# Mutating a minibinder against RaiA

The target is the ribosome-associated translation inhibitor RaiA from Psychrilyobacter.

Target sequence: MRTIIRGRHLEVTEGIRNYAEKRFGKLETYFNNIDETEVVLKYEDKKVYGVEVIVNTKGNKYIAKTKGGELYAEIDRAKEKIKGVLTKEKKKIIDGKREEKIENE

Starting binder sequence: MTEAQRQREIRAYRMLISFDTRLLREKQQEAQQAQGEEREEVLFEIRDTQEILADSKEMLRRLQ

Modelled complex:
Amino acid sequence: MRTIIRGRHLEVTEGIRNYAEKRFGKLETYFNNIDETEVVLKYEDKKVYGVEVIVNTKGNKYIAKTKGGELYAEIDRAKEKIKGVLTKEKKKIIDGKREEKIENE
Amino acid sequence: MTEAQRQREIRAYRMLISFDTRLLREKQQEAQQAQGEEREEVLFEIRDTQEILADSKEMLRRLQ
Repeated sequence: MRTIIRGRHLEVTEGIRNYAEKRFGKLETYFNNIDETEVVLKYEDKKVYGVEVIVNTKGNKYIAKTKGGELYAEIDRAKEKIKGVLTKEKKKIIDGKREEKIENE
Repeated sequence: MTEAQRQREIRAYRMLISFDTRLLREKQQEAQQAQGEEREEVLFEIRDTQEILADSKEMLRRLQ
């Protein structure tokens, strides 16, 4: 898995990059078919920060977005949100395989 | 590294340490009330946060 951290209207310091890489690098613990995770850290005006997470798998793309007044809190919230999306998709894949197997009997 | 860049890194690590210290306390309280698999996940997150804090404090020490 490859993790890419980008900034928009916000300097991505070494501290910010290292934190985001460590937090999002753990996504493969929950979903093992991730090819790339891209995290965009944004300053959106008036002390509002945004975080957008884009997870690419083979054939699928999953997105989570958060915004709020504290960058590190929004990074954590975005990580929890995308973890929930991936967990839900994992359940769909498992359930779909069971249904397909039954139909092919 | 310029002095301006060094000061921005110091500020970033201080903010990180402040947030994760707060997060660690919250997860430790959560672990006291969690059971089974939920508790094990929270304990894993506590260890992970502790490692990030230790690394970040060392980086801050080196910058100062």

All structures and changes in binding described here come from computation, not measurement.

## Variant 1: L16V

With L16V, predicted binding stays about where it was. In the binder's first helix, valine rests against target Y19 and Y72, as leucine does. A few contacts appear elsewhere, including a hydrogen bond from binder Y13 to target N18, but bring no net benefit. The starting design remains the current lead.

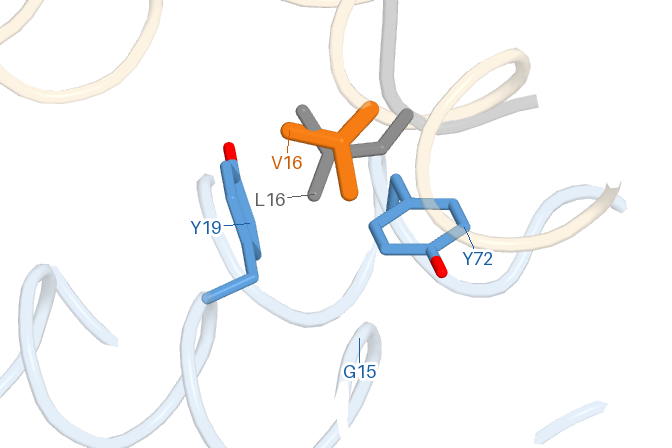
L16V with target G15, Y19 and Y72, showing the old side chain in gray, the new one in orange and target residues in blue. The close-ups each come from a single predicted structure, whose polar contacts are dashed; a bond that most other predictions lack is treated as absent in the text.

## Variant 2: L23Q

In silico, L23Q should lower affinity for the target. Binder L23, in the first helix, only grazes target R23 and D76, yet the glutamine variant cannot be placed reliably on the target. Such light contacts do not explain the loss. Leucine stays.

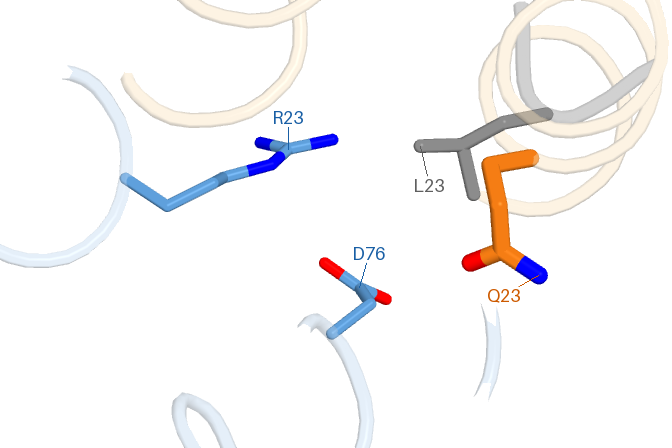
L23Q beside target R23 and D76.

## Variant 3: D48E

The binder receives D48E in its second helix, and the predicted outcome is essentially no change. Both acidic side chains form a salt bridge with target R23, and the longer glutamate also lies against target K26. The extra reach appears to add little, and the current lead keeps aspartate.

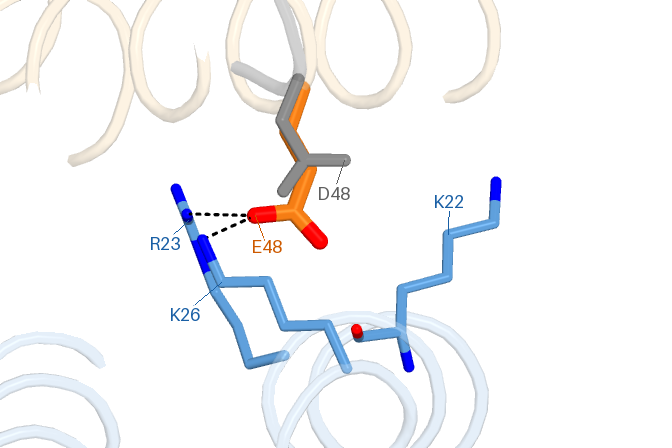
D48E with target K22, R23 and K26.

## Variant 4: R22A

When it comes to R22A, predicted binding gets worse. Binder R22 reaches from the first helix to form a salt bridge with E70 in a target loop. Alanine has neither the charge nor the length to do so, and the variant has no dependable modelled position. Loss of the charge pair is the likely cause, and arginine is retained.

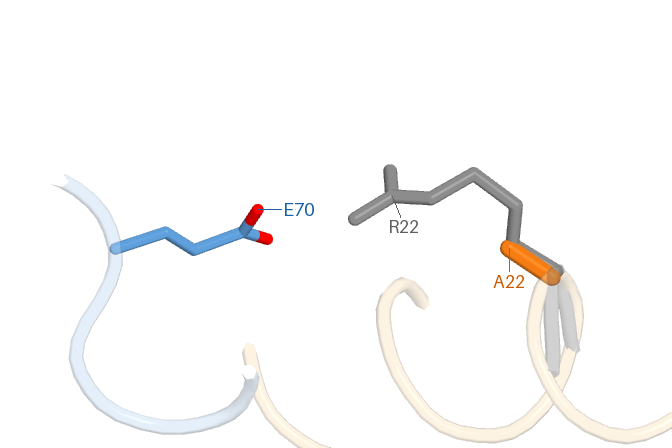
R22A near target E70, with the variant laid onto the earlier design's pose.

## Variant 5: E9K

By computation, E9K should weaken binding. Binder E9, in the first helix, contacts target T13 and E14 and hydrogen bonds to the backbone of target E14 and G15. Although it sits near the like charge of E14, reversing its charge leaves the binder's placement uncertain. A carboxylate can accept hydrogen bonds from backbone amides and lysine cannot, which may matter more than the repulsion. Glutamate stays.

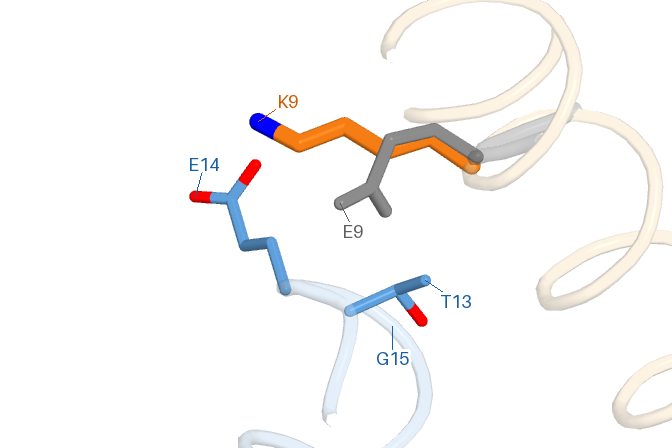
E9K with target T13, E14 and G15, the variant superimposed on the earlier design's pose.

## Variant 6: F44L

The mutation F44L is made in the second helix, and the predicted result is an improvement. Phenylalanine only brushes target K26, and leucine makes similarly faint contact with target T29. The clearer changes are nearby: binder D48 gives up its salt bridge with target R23 and settles against target K26, while binder E51 gains a salt bridge with that lysine. Removing the aromatic ring may let this helix sit more favorably. This variant becomes the current lead.

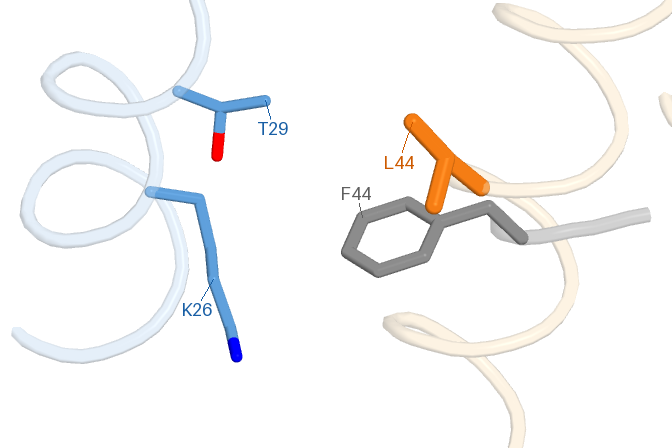
F44L alongside target K26 and T29.

## Variant 7: L16W

With L16W, modelled binding gets far worse. Binder L16 lies against target Y19 and Y72, whereas the tryptophan variant yields no trustworthy arrangement of the complex. The double ring is probably too bulky for the space beside these tyrosines, however well its hydrophobic character might suit them. The mutation is dropped.

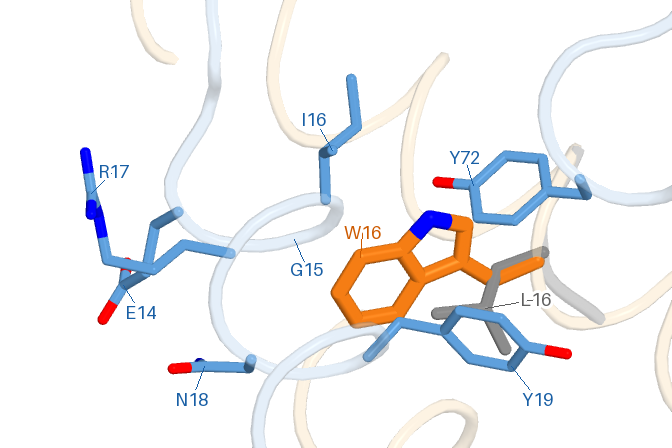
L16W laid onto the earlier design's pose, with target residues E14 through Y19 and Y72.

## Variant 8: L16A

In silico, L16A should raise affinity greatly. Alanine still touches target Y19 and Y72 with its single methyl group, and both binder helices gain contacts. Binder A12 meets target G15, binder D48 hydrogen bonds to target Y30, and binder D55 rests against target K22.

A plausible reading is that a very small side chain lets the whole binder seat better, whereas branched valine does not free enough room. The current lead now carries L16A+F44L.

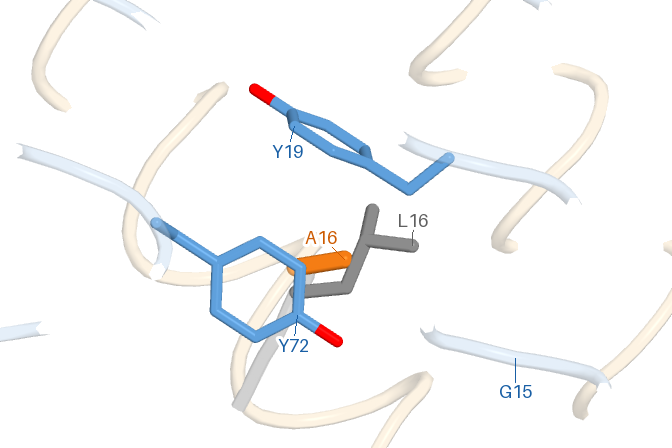
L16A with target G15, Y19 and Y72.

## Variant 9: Q29A

The binder is given Q29A, and the computed outcome is about the same as for the current lead. Neither glutamine nor alanine makes lasting contact with the target from this part of the first helix, which fits the neutral result. Glutamine is kept.

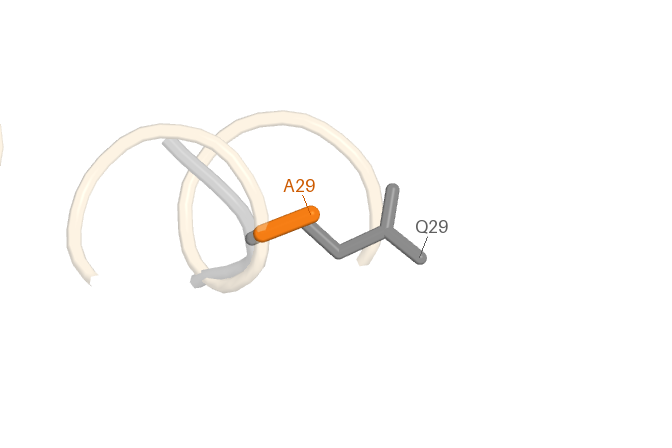
Q29A, with no target residue near enough to be drawn.

## Variant 10: L44M

As for L44M, predicted binding holds steady. In the current lead, binder L44 now lies against target Y30, and methionine does the same. Either nonpolar chain seems able to cover the tyrosine ring, and leucine remains.

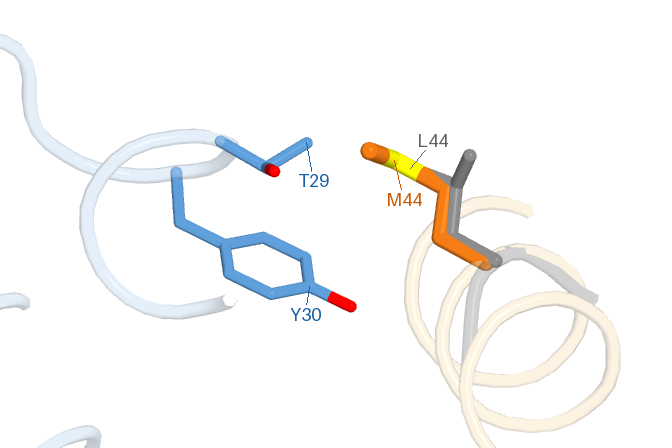
L44M beside target T29 and Y30.

## Variant 11: L44V

According to the calculation, L44V should not appreciably alter affinity. The shorter valine hardly reaches target Y30, and binder D48 loses its hydrogen bond to that tyrosine. Close contact with Y30 therefore appears dispensable, and the earlier gain at binder position 44 may owe more to removing phenylalanine than to adding leucine. The current lead is unchanged.

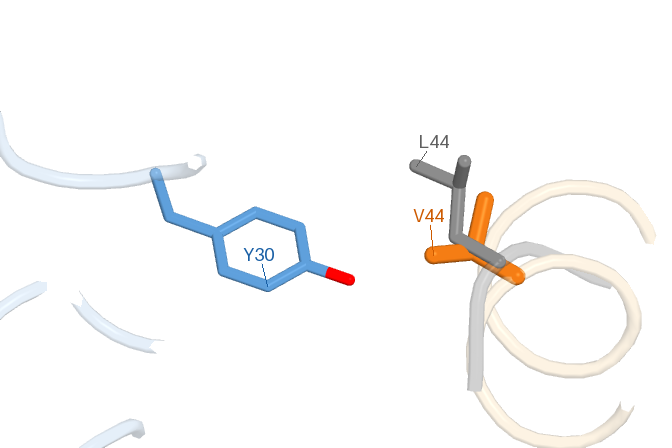
L44V next to target Y30.

## Variant 12: A16Y

The mutation A16Y is introduced, and the predicted outcome is a steep decline. Binder A16 fits against target Y19 and Y72, but with tyrosine in its place no reliable binding geometry emerges. The result echoes tryptophan and supports the inference that this site has no room for a large ring. Alanine stays.

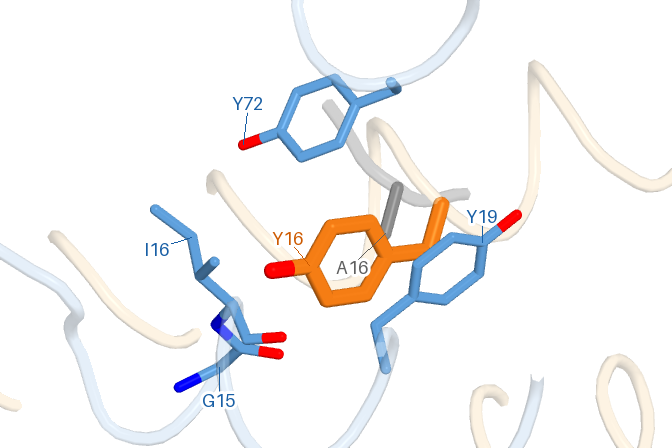
A16Y among target G15, I16, Y19 and Y72.

## Variant 13: A12V

When it comes to A12V, predicted binding gets better. Binder position 12 lies one helical turn from position 16. Valine preserves alanine's contact with target G15 and its backbone hydrogen bond to target Y72, and it also reaches target I16. Its extra methyl groups plausibly fill a small nonpolar gap.

Other contacts adjust. Binder R8 now leans on target T13, and binder E9 trades its packing against target T13 and E14 for a hydrogen bond to T13. Binder T49 loses its hydrogen bond to target R23. The current lead becomes A12V+L16A+F44L.

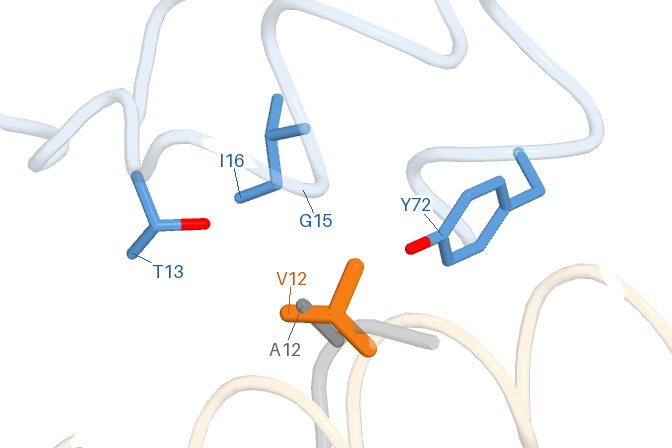
A12V with target T13, G15, I16 and Y72.

## Variant 14: R8K

In silico, R8K should leave affinity much as it is. Near the start of the binder's first helix, lysine reproduces both arginine's salt bridge with target E11 and its contact with target T13. The two long, positive side chains appear interchangeable here, and arginine is retained.

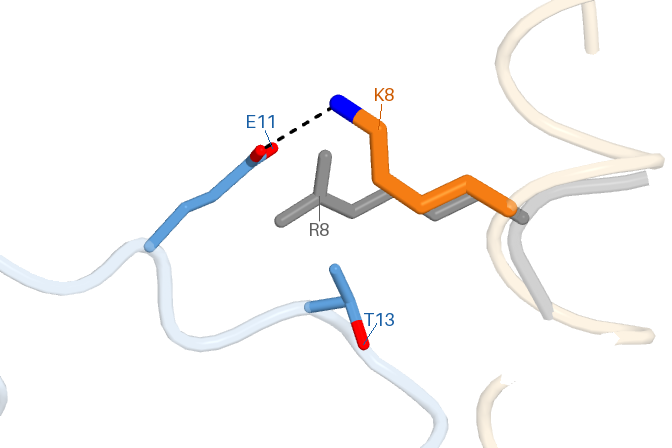
R8K beside target E11 and T13.

## Variant 15: R8E

The binder takes the charge reversal R8E, and the expected outcome is little or no change. Glutamate loses the salt bridge with target E11 and only skims target T13. The distant salt bridge between binder E41 and target K83 also disappears. Neither pair seems to contribute much, perhaps because water competes well for these charges. The current lead keeps R8.

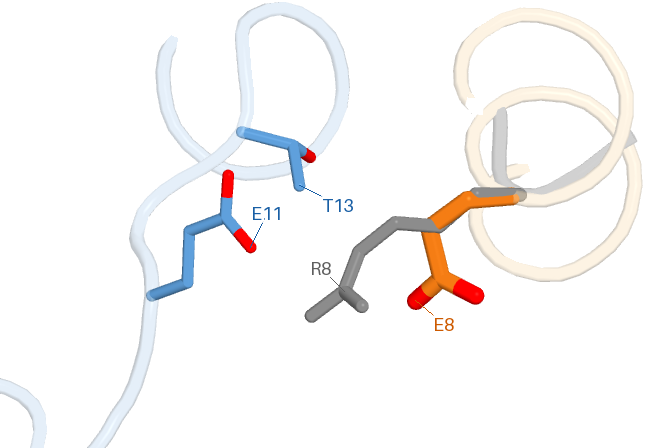
R8E with target E11 and T13.

## Variant 16: E9R

With E9R, computed binding gets far worse. Arginine lies against target E14 and forms a salt bridge with it, but gives up glutamate's hydrogen bonds to target T13 and the backbone of target G15. Binder R8 also loses contact with target T13, and binder L23 with target D76.

Together with E9K, this suggests that position 9 needs a well-placed hydrogen bond acceptor more than a charge complementary to target E14. The mutation is discarded.

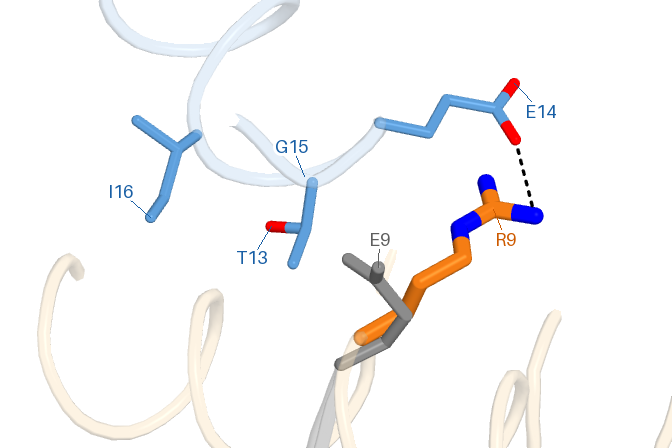
E9R alongside target T13, E14, G15 and I16.

## Variant 17: V12Y

By computation, V12Y should lower affinity sharply. Binder V12 nestles against target G15 and I16, with a backbone hydrogen bond to target Y72. Tyrosine keeps only a glancing contact with I16, and neighboring binder Y13 loses its hydrogen bond to target N18. A gap that suits valine is probably too small for an aromatic ring, which would displace the helix. Valine stays.

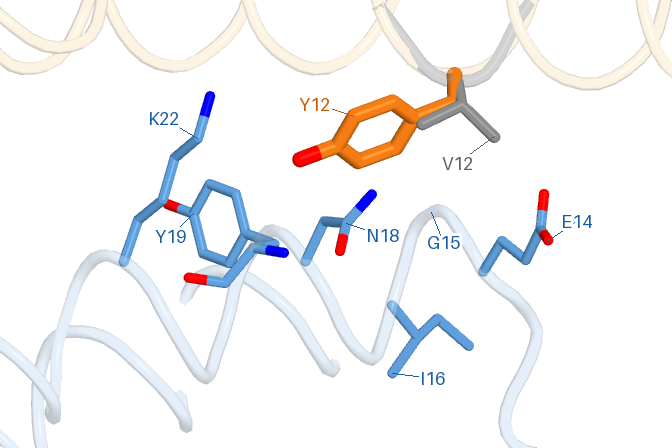
V12Y with target E14, G15, I16, N18, Y19 and K22, the old binder laid onto the new pose.

## Variant 18: Y13F

The mutation Y13F is made in the first helix, and the prediction is essentially no change in binding. Phenylalanine still covers target G15 but lacks the hydroxyl for a hydrogen bond to target N18. Binder R8 also loses its contacts with target E11 and T13. These interactions appear optional, in agreement with R8E, and the current lead keeps tyrosine.

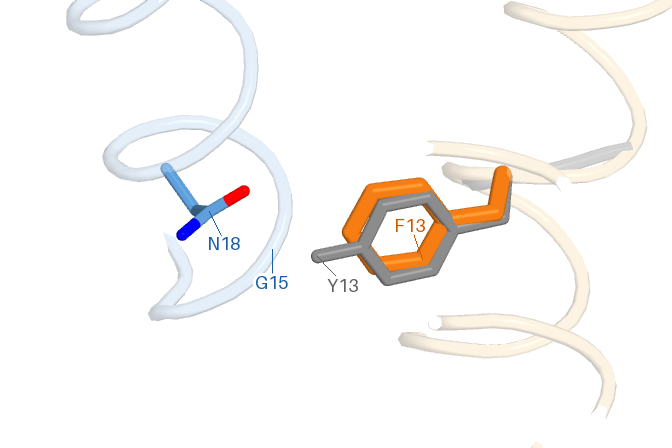
Y13F beside target G15 and N18.

## The resulting design

The best design overall carries A12V+L16A+F44L. It is predicted to bind far better than the starting design, and its interface is modelled with confidence.

Final binder sequence: MTEAQRQREIRVYRMAISFDTRLLREKQQEAQQAQGEEREEVLLEIRDTQEILADSKEMLRRLQ

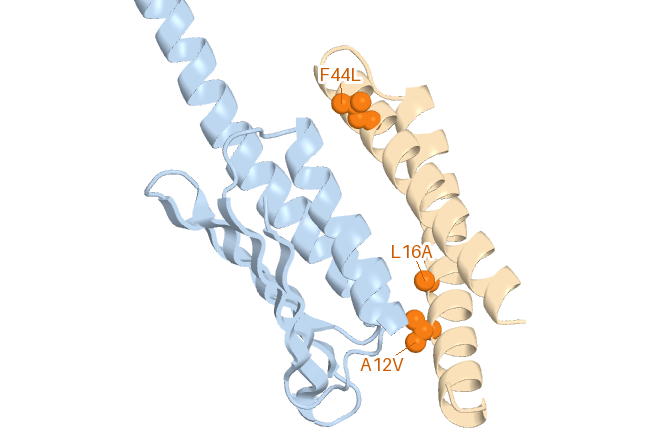
The whole final complex, with the target in pale blue, the binder in pale orange and the side chains changed by A12V+L16A+F44L as orange spheres.

## What RaiA wants from a binder

The predictions favor a first helix that fits closely against target G15, I16, Y19 and Y72. Size appears decisive there: of the residues tried, valine does best at binder position 12 and alanine at position 16. They also favor glutamate at position 9, hydrogen bonding to target T13 and the G15 backbone, arginine at position 22, paired with target E70, and leucine over glutamine at position 23. Binder M15, F19 and D20 add contacts along this face, though no variant tests them.

On the second helix, an aliphatic residue is preferred at position 44, near target Y30, with leucine, methionine and valine about equal. Binder D48, E51, I52 and D55 line the target helix bearing K22 and K26. Of these, only position 48 is varied, and it accepts either acid in the starting design. Binder positions 8, 13 and 29 also tolerate the substitutions tried.

The predictions argue against large aromatic side chains at binder positions 12 and 16, phenylalanine at 44, trimming position 22 to alanine, and a positive charge at position 9, even when it offers a new salt bridge.